# A minibinder against a Chitinophagaceae ECF sigma factor

The starting design is a helical minibinder of 64 residues that lays its second helix against helices of the target, an ECF-subfamily RNA polymerase sigma-70 factor from Chitinophagaceae. All structures and shifts in binding here are computed, not measured.

Target: MDRNILNDAALWQQVKRGDTASFSCLFERYWEEMFSMAYRRLADEATAKDFVQNIFIHAWENRQQITVEDKLSPYLFTALKYSVIRHIYREAKQGTTDLPLSVYSLPDETEQRKQDHYEFDTLKEKVQWEIAAMPDKMREVFILSYEKELSVREIALRLSLSEQTVKNQVHNALKRLRLRLQSQSVYLPFIL

Starting binder: MKKMTIKELLELAASLKKQLKKSEGKEQIELIVAYPDVRQEIIKRAENGEDGYTLEEVLAILAQ

The predicted pose of the binder on its target:
Amino acid sequence: MDRNILNDAALWQQVKRGDTASFSCLFERYWEEMFSMAYRRLADEATAKDFVQNIFIHAWENRQQITVEDKLSPYLFTALKYSVIRHIYREAKQGTTDLPLSVYSLPDETEQRKQDHYEFDTLKEKVQWEIAAMPDKMREVFILSYEKELSVREIALRLSLSEQTVKNQVHNALKRLRLRLQSQSVYLPFIL
Amino acid sequence: MKKMTIKELLELAASLKKQLKKSEGKEQIELIVAYPDVRQEIIKRAENGEDGYTLEEVLAILAQ
């Protein structure tokens, strides 16, 4: 089969069946443009590479939940811009300068950047509301795991819970978020 | 063909993760595909109680 003549949607159907060659074809179509886009905003080769790799890892892992009607690029580039925006916010929160590396981008991107940040903020706000609605124990465990990045053992010690309970609470919290966010849940790895 | 243990799969997962961080270009795709599949297999086996591992134990190791 010559996969290079297949459109993204046809390749993605093979990917959902476990075809790694079709996935490789999609990776080769997009990875350089994705890297370039991230690098333009970050000027950090290692971070840009990491974002592209993580996006494809999550795409493969969650392939059954990702819908491709025409091209895979809307998913890939939405995930990429969210990864970049989240990174910028995290850098700003650490007390870095108010001039992020993104000011070195092309001049015509300012209004698009505002729209992208608004889109990210809107989804982030929806995610935060769903976290706030979790049962208290589930919410507390989830925040410590994802926002404070504590290990299972550290969370268990802090909250006086078994490690089994901590892992179950994290798993159940993620499952709850996926159910409540529906199609937008495919972007959770890049929001949280 | 010998079935790998959970311990051996955990060692494979750690190795794949290291290799992915150092990989470039097209080499990345084999690792990008392999790592999640190994991780899912470990989790599946731990849920079934294989090799004396609990799900909690394997998740903690994989998080490293």
């Amino acid at each position: 089969m010559d996969r290079n003549i297949l459109n993204d949607a046809a390749l993605w159907q093979q990917v959902k069946r476990g075809d790694t060659a079709s996935f490789s074809c999609l990776f080769e179509r997009y990875w350089e443009e994705m890297f370039s886009m991230a690098y333009r905003r970050l000027a950090d080769e290692a971070t840009a590479k990491d974002f592209v790799q993580n996006i494809f890892i999550h795409a493969w892992e969650n392939r059954q939940q990702i819908t491709v009607e025409d091209k895979l690029s809307p998913y890939l580039f939405t995930a990429l811009k969210y990864s970049v925006i989240r990174h910028i916010y995290r850098e700003a929160k650490q007390g870095t300068t108010d001039l992020p590396l993104s000011v070195y981008s092309l001049p015509d991107e300012t209004e698009q950047r505002k729209q992208d940040h608004y889109e990210f903020d809107t989804l982030k706000e929806k995610v935060q509301w769903e976290i706030a609605a979790m049962p208290d124990k589930m919410r507390e465990v989830f925040i410590l795991s994802y926002e404070k990045e504590l290990s299972v053992r550290e969370i268990a010690l802090r909250l006086s819970l078994s490690e089994q309970t901590v892992k179950n609470q994290v798993h159940n919290a993620l499952k709850r978020l996926r159910l409540r966010l529906q199609s937008q849940s495919v972007y959770l790895p890049f929001i949280l | 063909m010998k079935k790998m243990t959970i311990k051996e799969l955990l060692e494979l997962a750690a190795s794949l993760k290291k290799q992915l961080k150092k990989s470039e270009g097209k080499e990345q795709i084999e690792l990008i595909v392999a790592y999640p599949d190994v991780r899912q297999e470990i989790i599946k086996r731990a849920e079934n109680g294989e090799d004396g591992y609990t799900l909690e134990e394997v998740l903690a190791i994989l998080a490293q």

Binder I29, I32, V33 and P36 cover a largely hydrophobic patch that includes target F23, F27, F56, I57 and W60. Binder K26 and R39 form salt bridges with target E28 and E61, respectively, while helix 1 and the following loop hydrogen-bond to target Q53 and K49. Each mutant carries one swap and is compared with the parent, the best design so far.

## Helix 1 and the loop

G25I puts a branched side chain on a loop glycine that only grazes target F27. According to the prediction, the swap makes the binder worse at holding the target. The mutant has no reliable placement, perhaps because the loop needs glycine's backbone freedom.

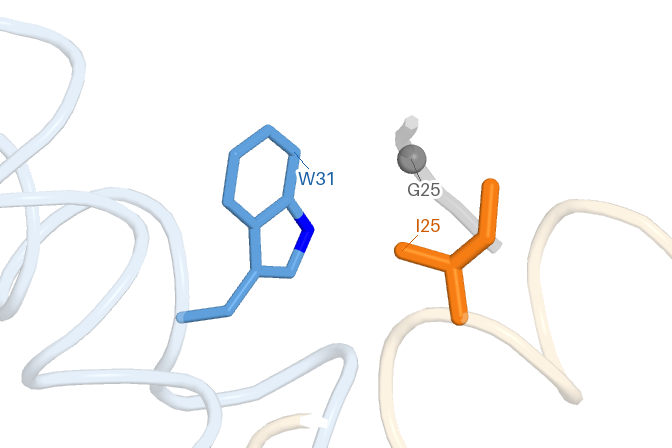
G25I overlaid on the parent's pose near target W31, with the old residue in gray, the new in orange and the target's in blue. Here and below, any dashes link polar atoms that lie close in one sampled model; the text goes by what most predictions agree on, which may be fewer bonds.

L20K replaces a helix 1 leucine that rests against target Q53 and I57 and hydrogen-bonds to Q53 through its backbone. The swap is a large predicted loss for binding. No dependable bound arrangement emerges; a charged lysine is probably a poor cover for the nonpolar I57.

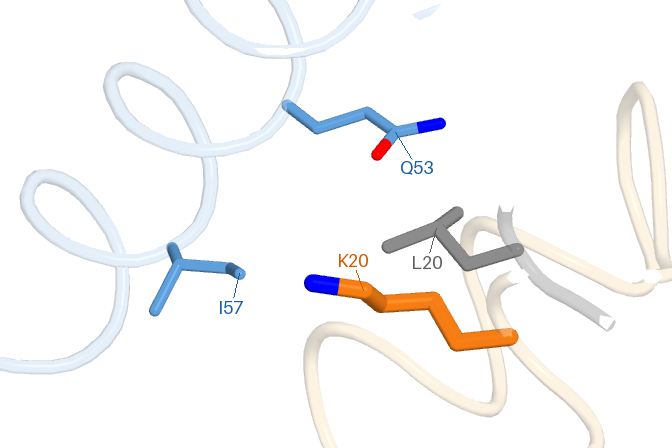
L20K beside target Q53 and I57.

## Around target W60 and K49

D37N removes the charge from a helix 2 aspartate that hydrogen-bonds to target W60. The computed binding outlook is likely positive, and D37N joins the parent. Asparagine keeps the bond. A neutral amide may cost less to draw out of water, or sit more comfortably near the acidic target E61.

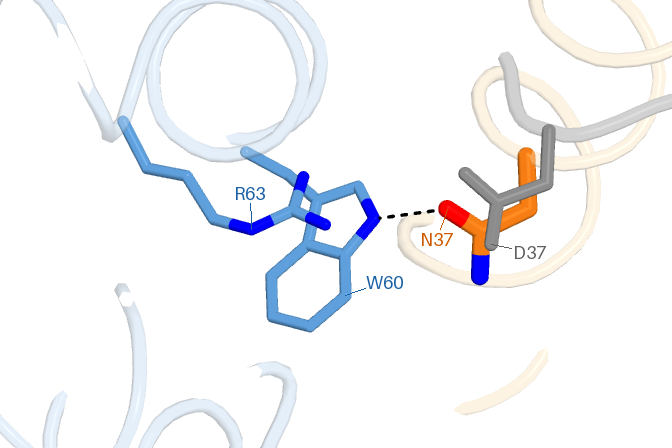
D37N with target W60 and R63.

V33F enlarges a helix 2 valine nestled against target T20, F23 and W60. The prediction has this mutant holding the target far less well. It cannot be placed with confidence, so there are no new contacts to explain the drop.

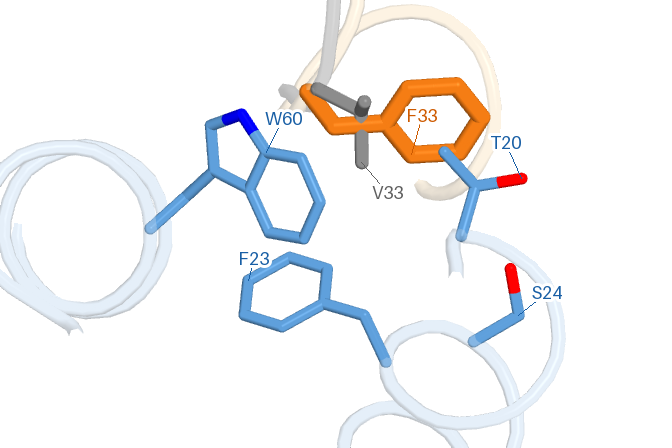
V33F among target T20, F23, S24 and W60.

S23W replaces the loop serine whose backbone hydrogen-bonds to target K49. As modelled, the swap is a loss for binding. Tryptophan reaches target F27, W31, K49, V52 and Q53, but the backbone bond disappears, as does the packing of binder K26 against target E28 and binder Q28 against target F27. The ring seems to gain its surface by unsettling its neighbors.

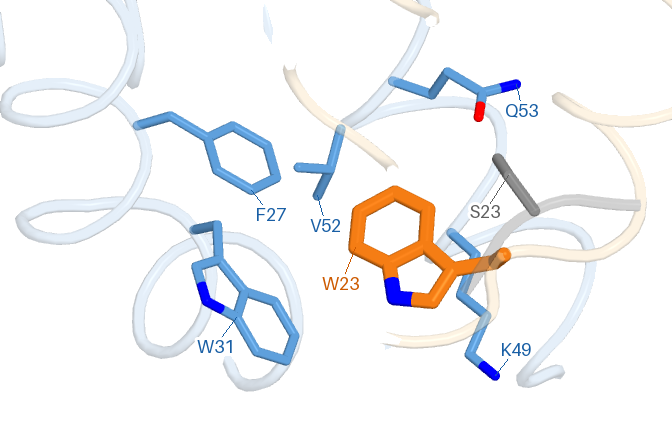
S23W with target F27, W31, K49, V52 and Q53.

P36L changes a helix 2 proline that, in this parent, lies against target I57 and E61. The predicted outlook for binding is strongly negative. The mutant finds no convincing position, which may mean leucine is too bulky where the helix runs close to the target.

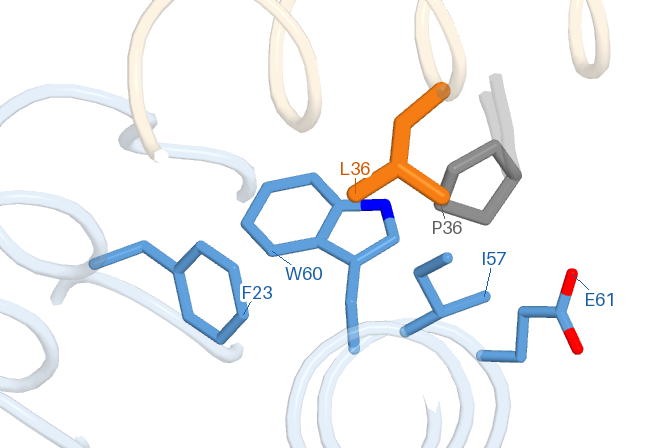
P36L near target F23, I57, W60 and E61.

V33Y puts tyrosine in place of the valine touching target T20, F23 and W60. By the prediction, the binder holds the target about as well as before, and the parent keeps valine. Tyrosine meets the same residues. Binder S23 gains a hydrogen bond to target Q53, while binder I32 loses target Q53 and I57 and binder K26 stops packing against target E28. An aromatic ring can evidently fit, so size alone does not explain the phenylalanine result.

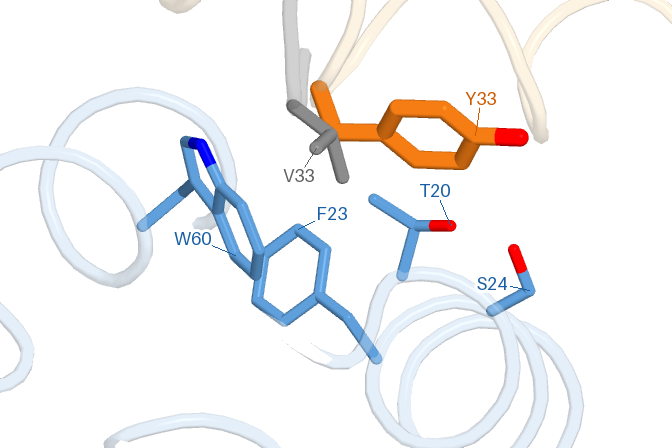
V33Y among target T20, F23, S24 and W60.

K22I replaces a lysine at the end of helix 1 that just brushes target K49. The swap is computed to be binding-neutral and is not kept. Isoleucine makes equally faint contact, suggesting that this side chain contributes little.

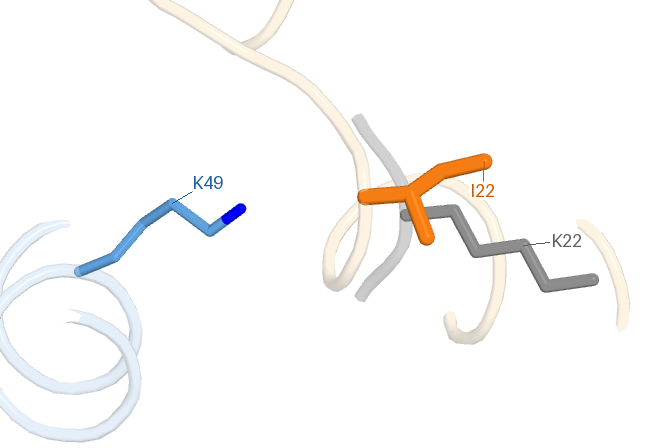
K22I beside target K49.

E24Y exchanges a loop glutamate, also in marginal contact with target K49, for an aromatic residue. The modelled outlook is likely neutral, so the parent stands. Tyrosine skims target E45 and K49, and binder E56 in helix 3 picks up target V152. The ring probably stays too exposed to add much.

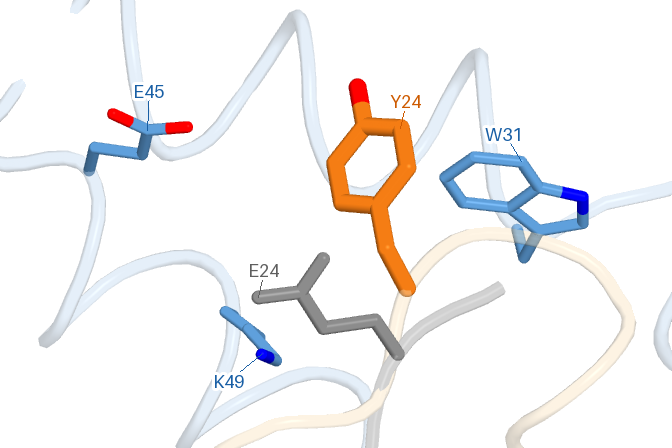
E24Y with target W31, E45 and K49.

## The aromatic patch and its rim

I29A trims a helix 2 isoleucine that leans on target S24 and F27. According to the prediction, the binder becomes far better at holding the target, and I29A is carried forward with D37N. Alanine keeps both contacts and adds a backbone hydrogen bond to target S24. The smaller side chain plausibly lets the helix settle closer, although binder I32 loses target Q53 and binder E24 comes near the like-charged target E45.

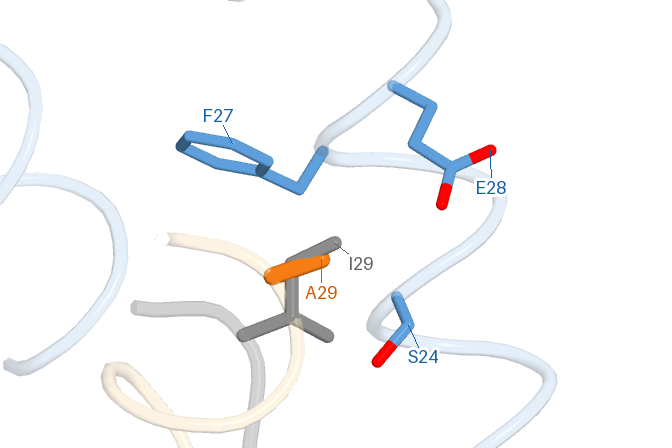
I29A facing target S24, F27 and E28.

S23L puts leucine at the loop position whose backbone bonds to target K49. This is a large loss for predicted binding. That bond survives and binder I32 regains target Q53, but binder A29 loses its hydrogen bond to target S24. As with tryptophan, a larger residue here may disturb the seating of helix 2.

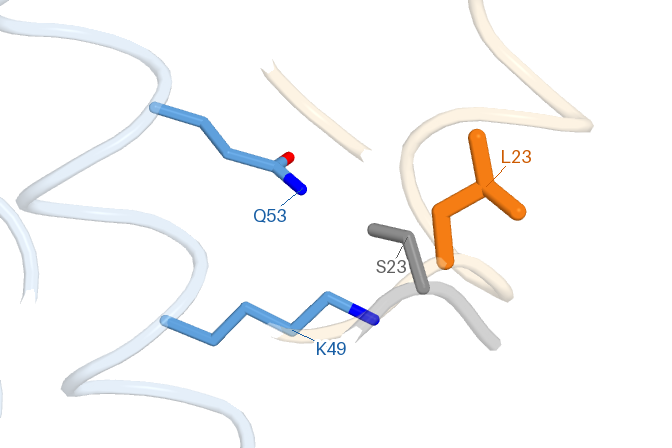
S23L with target K49 and Q53.

E30L makes a hydrophobic residue of a helix 2 glutamate that scarcely reaches target S24. The computed outlook is strongly negative. Leucine is just as peripheral, and the like-charge pairings of binder E24 with target E45 and binder E56 with target E163 even disappear. The contacts do not account for this result.

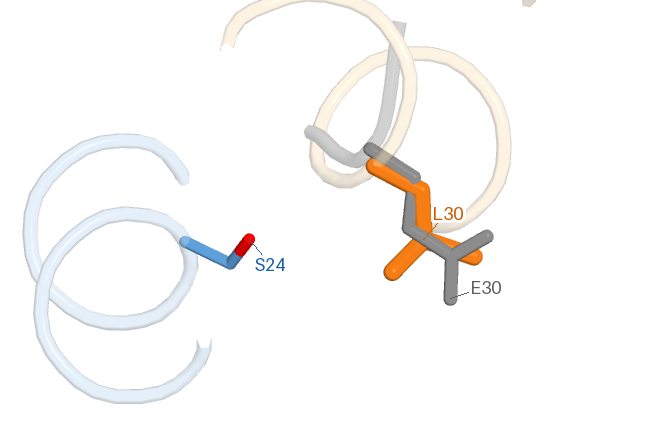
E30L beside target S24.

I32L moves the branch point of a helix 2 side chain surrounded by target F23, F27, F56 and I57. The binder is predicted to hold the target no better or worse, and isoleucine stays. Leucine trades target F23 for Q53. Binder Y35 and E56 gain target I57 and V152, respectively, while binder A29 loses its hydrogen bond. These shifts may roughly cancel, with the patch still under nonpolar cover.

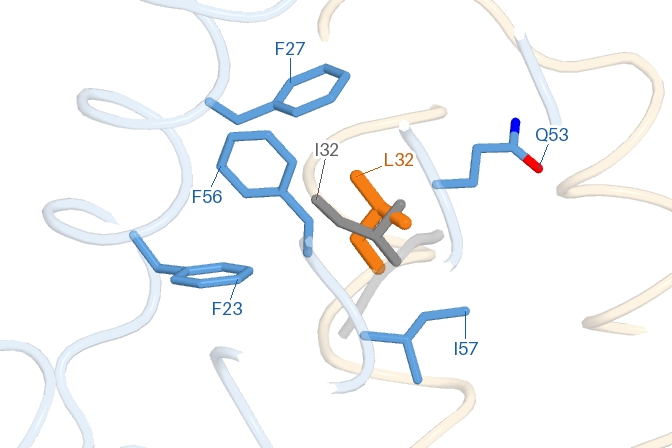
I32L among target F23, F27, Q53, F56 and I57.

V33F is now made in the parent carrying A29, where valine still meets target T20, F23 and W60. The swap is a modelled loss for binding. This time phenylalanine has a defined position, but it touches only valine's partners. The contacts leave unclear why it fares worse when tyrosine is tolerated in the earlier parent.

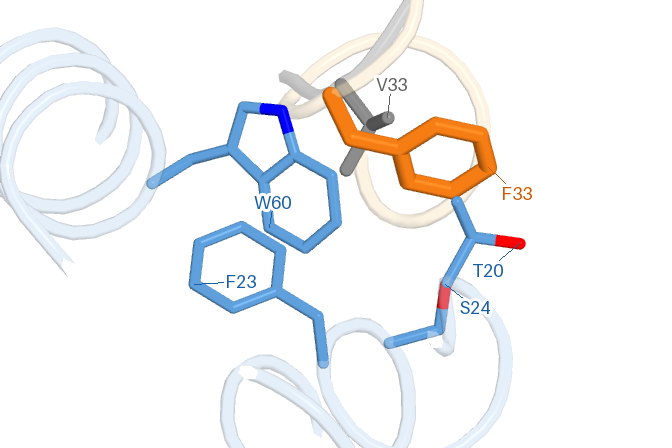
V33F with target T20, F23, S24 and W60.

I32Q places an amide where isoleucine contacts target F23, F27, F56 and I57. The expected effect on binding is strongly negative. No trustworthy complex results. Since leucine is tolerated, the likely problem is burying a polar group among side chains that cannot hydrogen-bond to it.

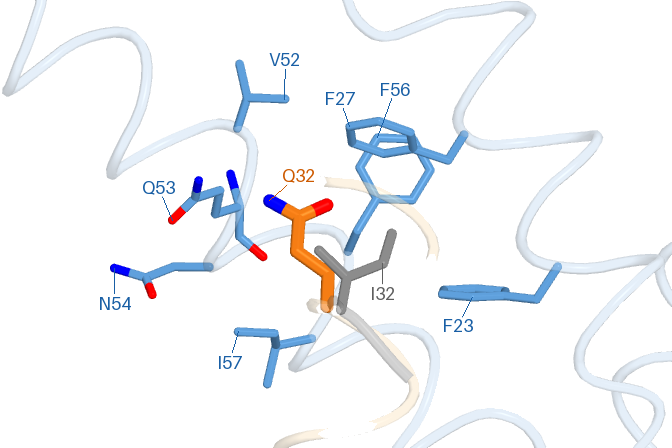
I32Q overlaid on the parent's pose, near target F23, F27, Q53, F56 and I57.

## The edges at target E61 and K49

P36A replaces the helix 2 proline, which now touches target I57, W60 and E61. The prediction makes this binder better at holding the target, and P36A joins D37N and I29A in the parent. Alanine keeps target W60 and E61, binder Y35 takes up target I57, binder I32 regains target Q53, and binder Q40 hydrogen-bonds to the backbone of target E61. Alanine probably allows a more regular helix without leucine's bulk.

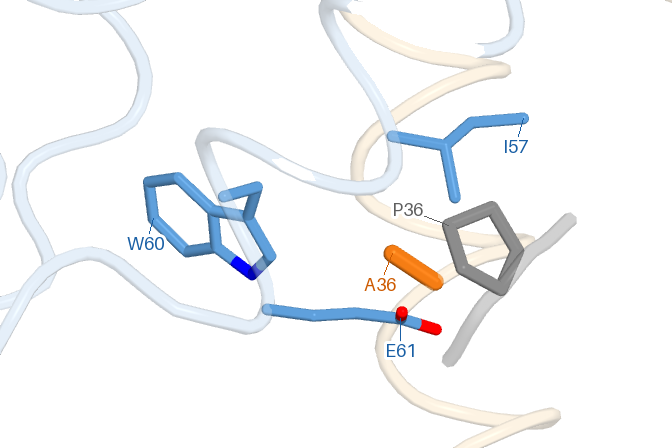
P36A against target I57, W60 and E61.

K22L puts leucine in place of the helix 1 lysine at the fringe of target K49. The swap is binding-neutral in the prediction and is left behind. Like isoleucine, leucine hardly engages K49, so the position appears to lie outside the working interface.

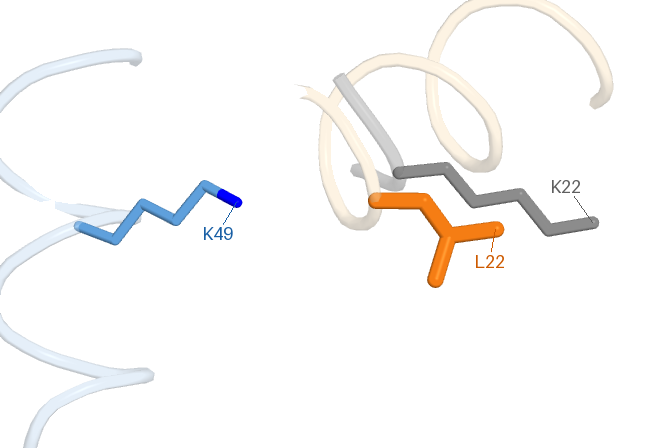
K22L beside target K49.

Q40Y replaces the helix 2 glutamine that lies against target E61 and bonds to its backbone. The predicted binding outlook is likely negative. Tyrosine finds no lasting contact, binder A36 loses target E61, and binder I32 loses target Q53. The glutamine's bond may help hold this end of the helix down.

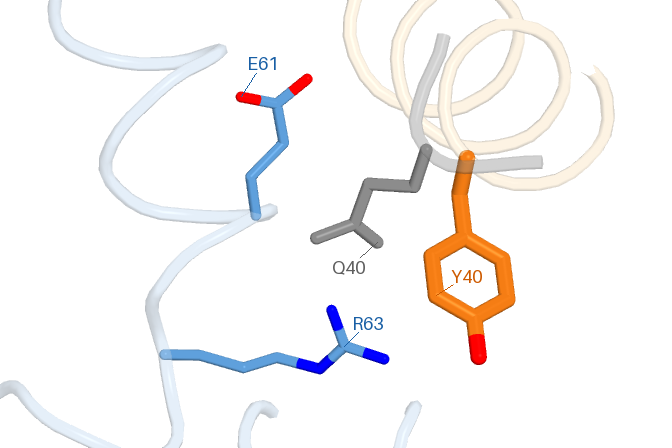
Q40Y near target E61 and R63.

## The whole interface

The best design of the series carries I29A, P36A and D37N. It is predicted to bind far better than the start, with a confidently modelled interface.

Final binder: MKKMTIKELLELAASLKKQLKKSEGKEQAELIVAYANVRQEIIKRAENGEDGYTLEEVLAILAQ

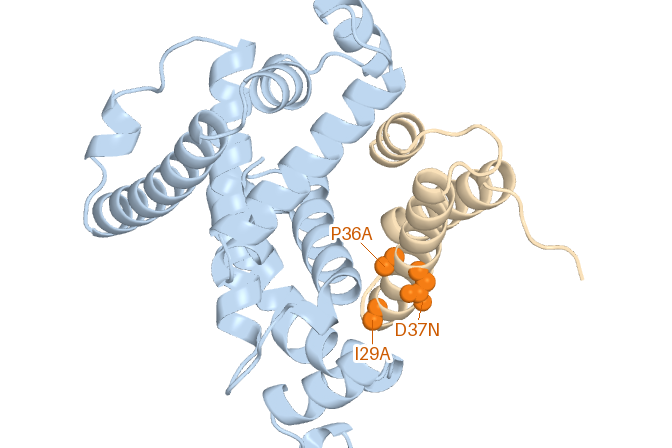
The final complex, with the target in pale blue, the binder in pale orange and the side chains changed by I29A, P36A and D37N as orange spheres.

The predictions favor a helix lying close along the target's aromatic patch. Binder position 32 needs a hydrophobic side chain, isoleucine or leucine, over target F27, F56 and I57. Valine suffices at binder 33 against target T20, F23 and W60, with tyrosine tolerated in the one parent tested. Alanine does best at binder 29 and 36, where room appears limited.

Around that core, the predictions favor neutral hydrogen-bonding residues: binder N37 for target W60 and binder Q40 for the backbone of target E61. They also favor keeping binder L20 by target Q53, the small S23 and G25 in the loop, and E30, though its role is unexplained. Binder 22 and 24 are indifferent to the swaps tried. The binder changes to avoid, as computed, are lysine at 20, glutamine at 32, phenylalanine at 33, and large hydrophobic or aromatic side chains at 23, 25, 30, 36 and 40.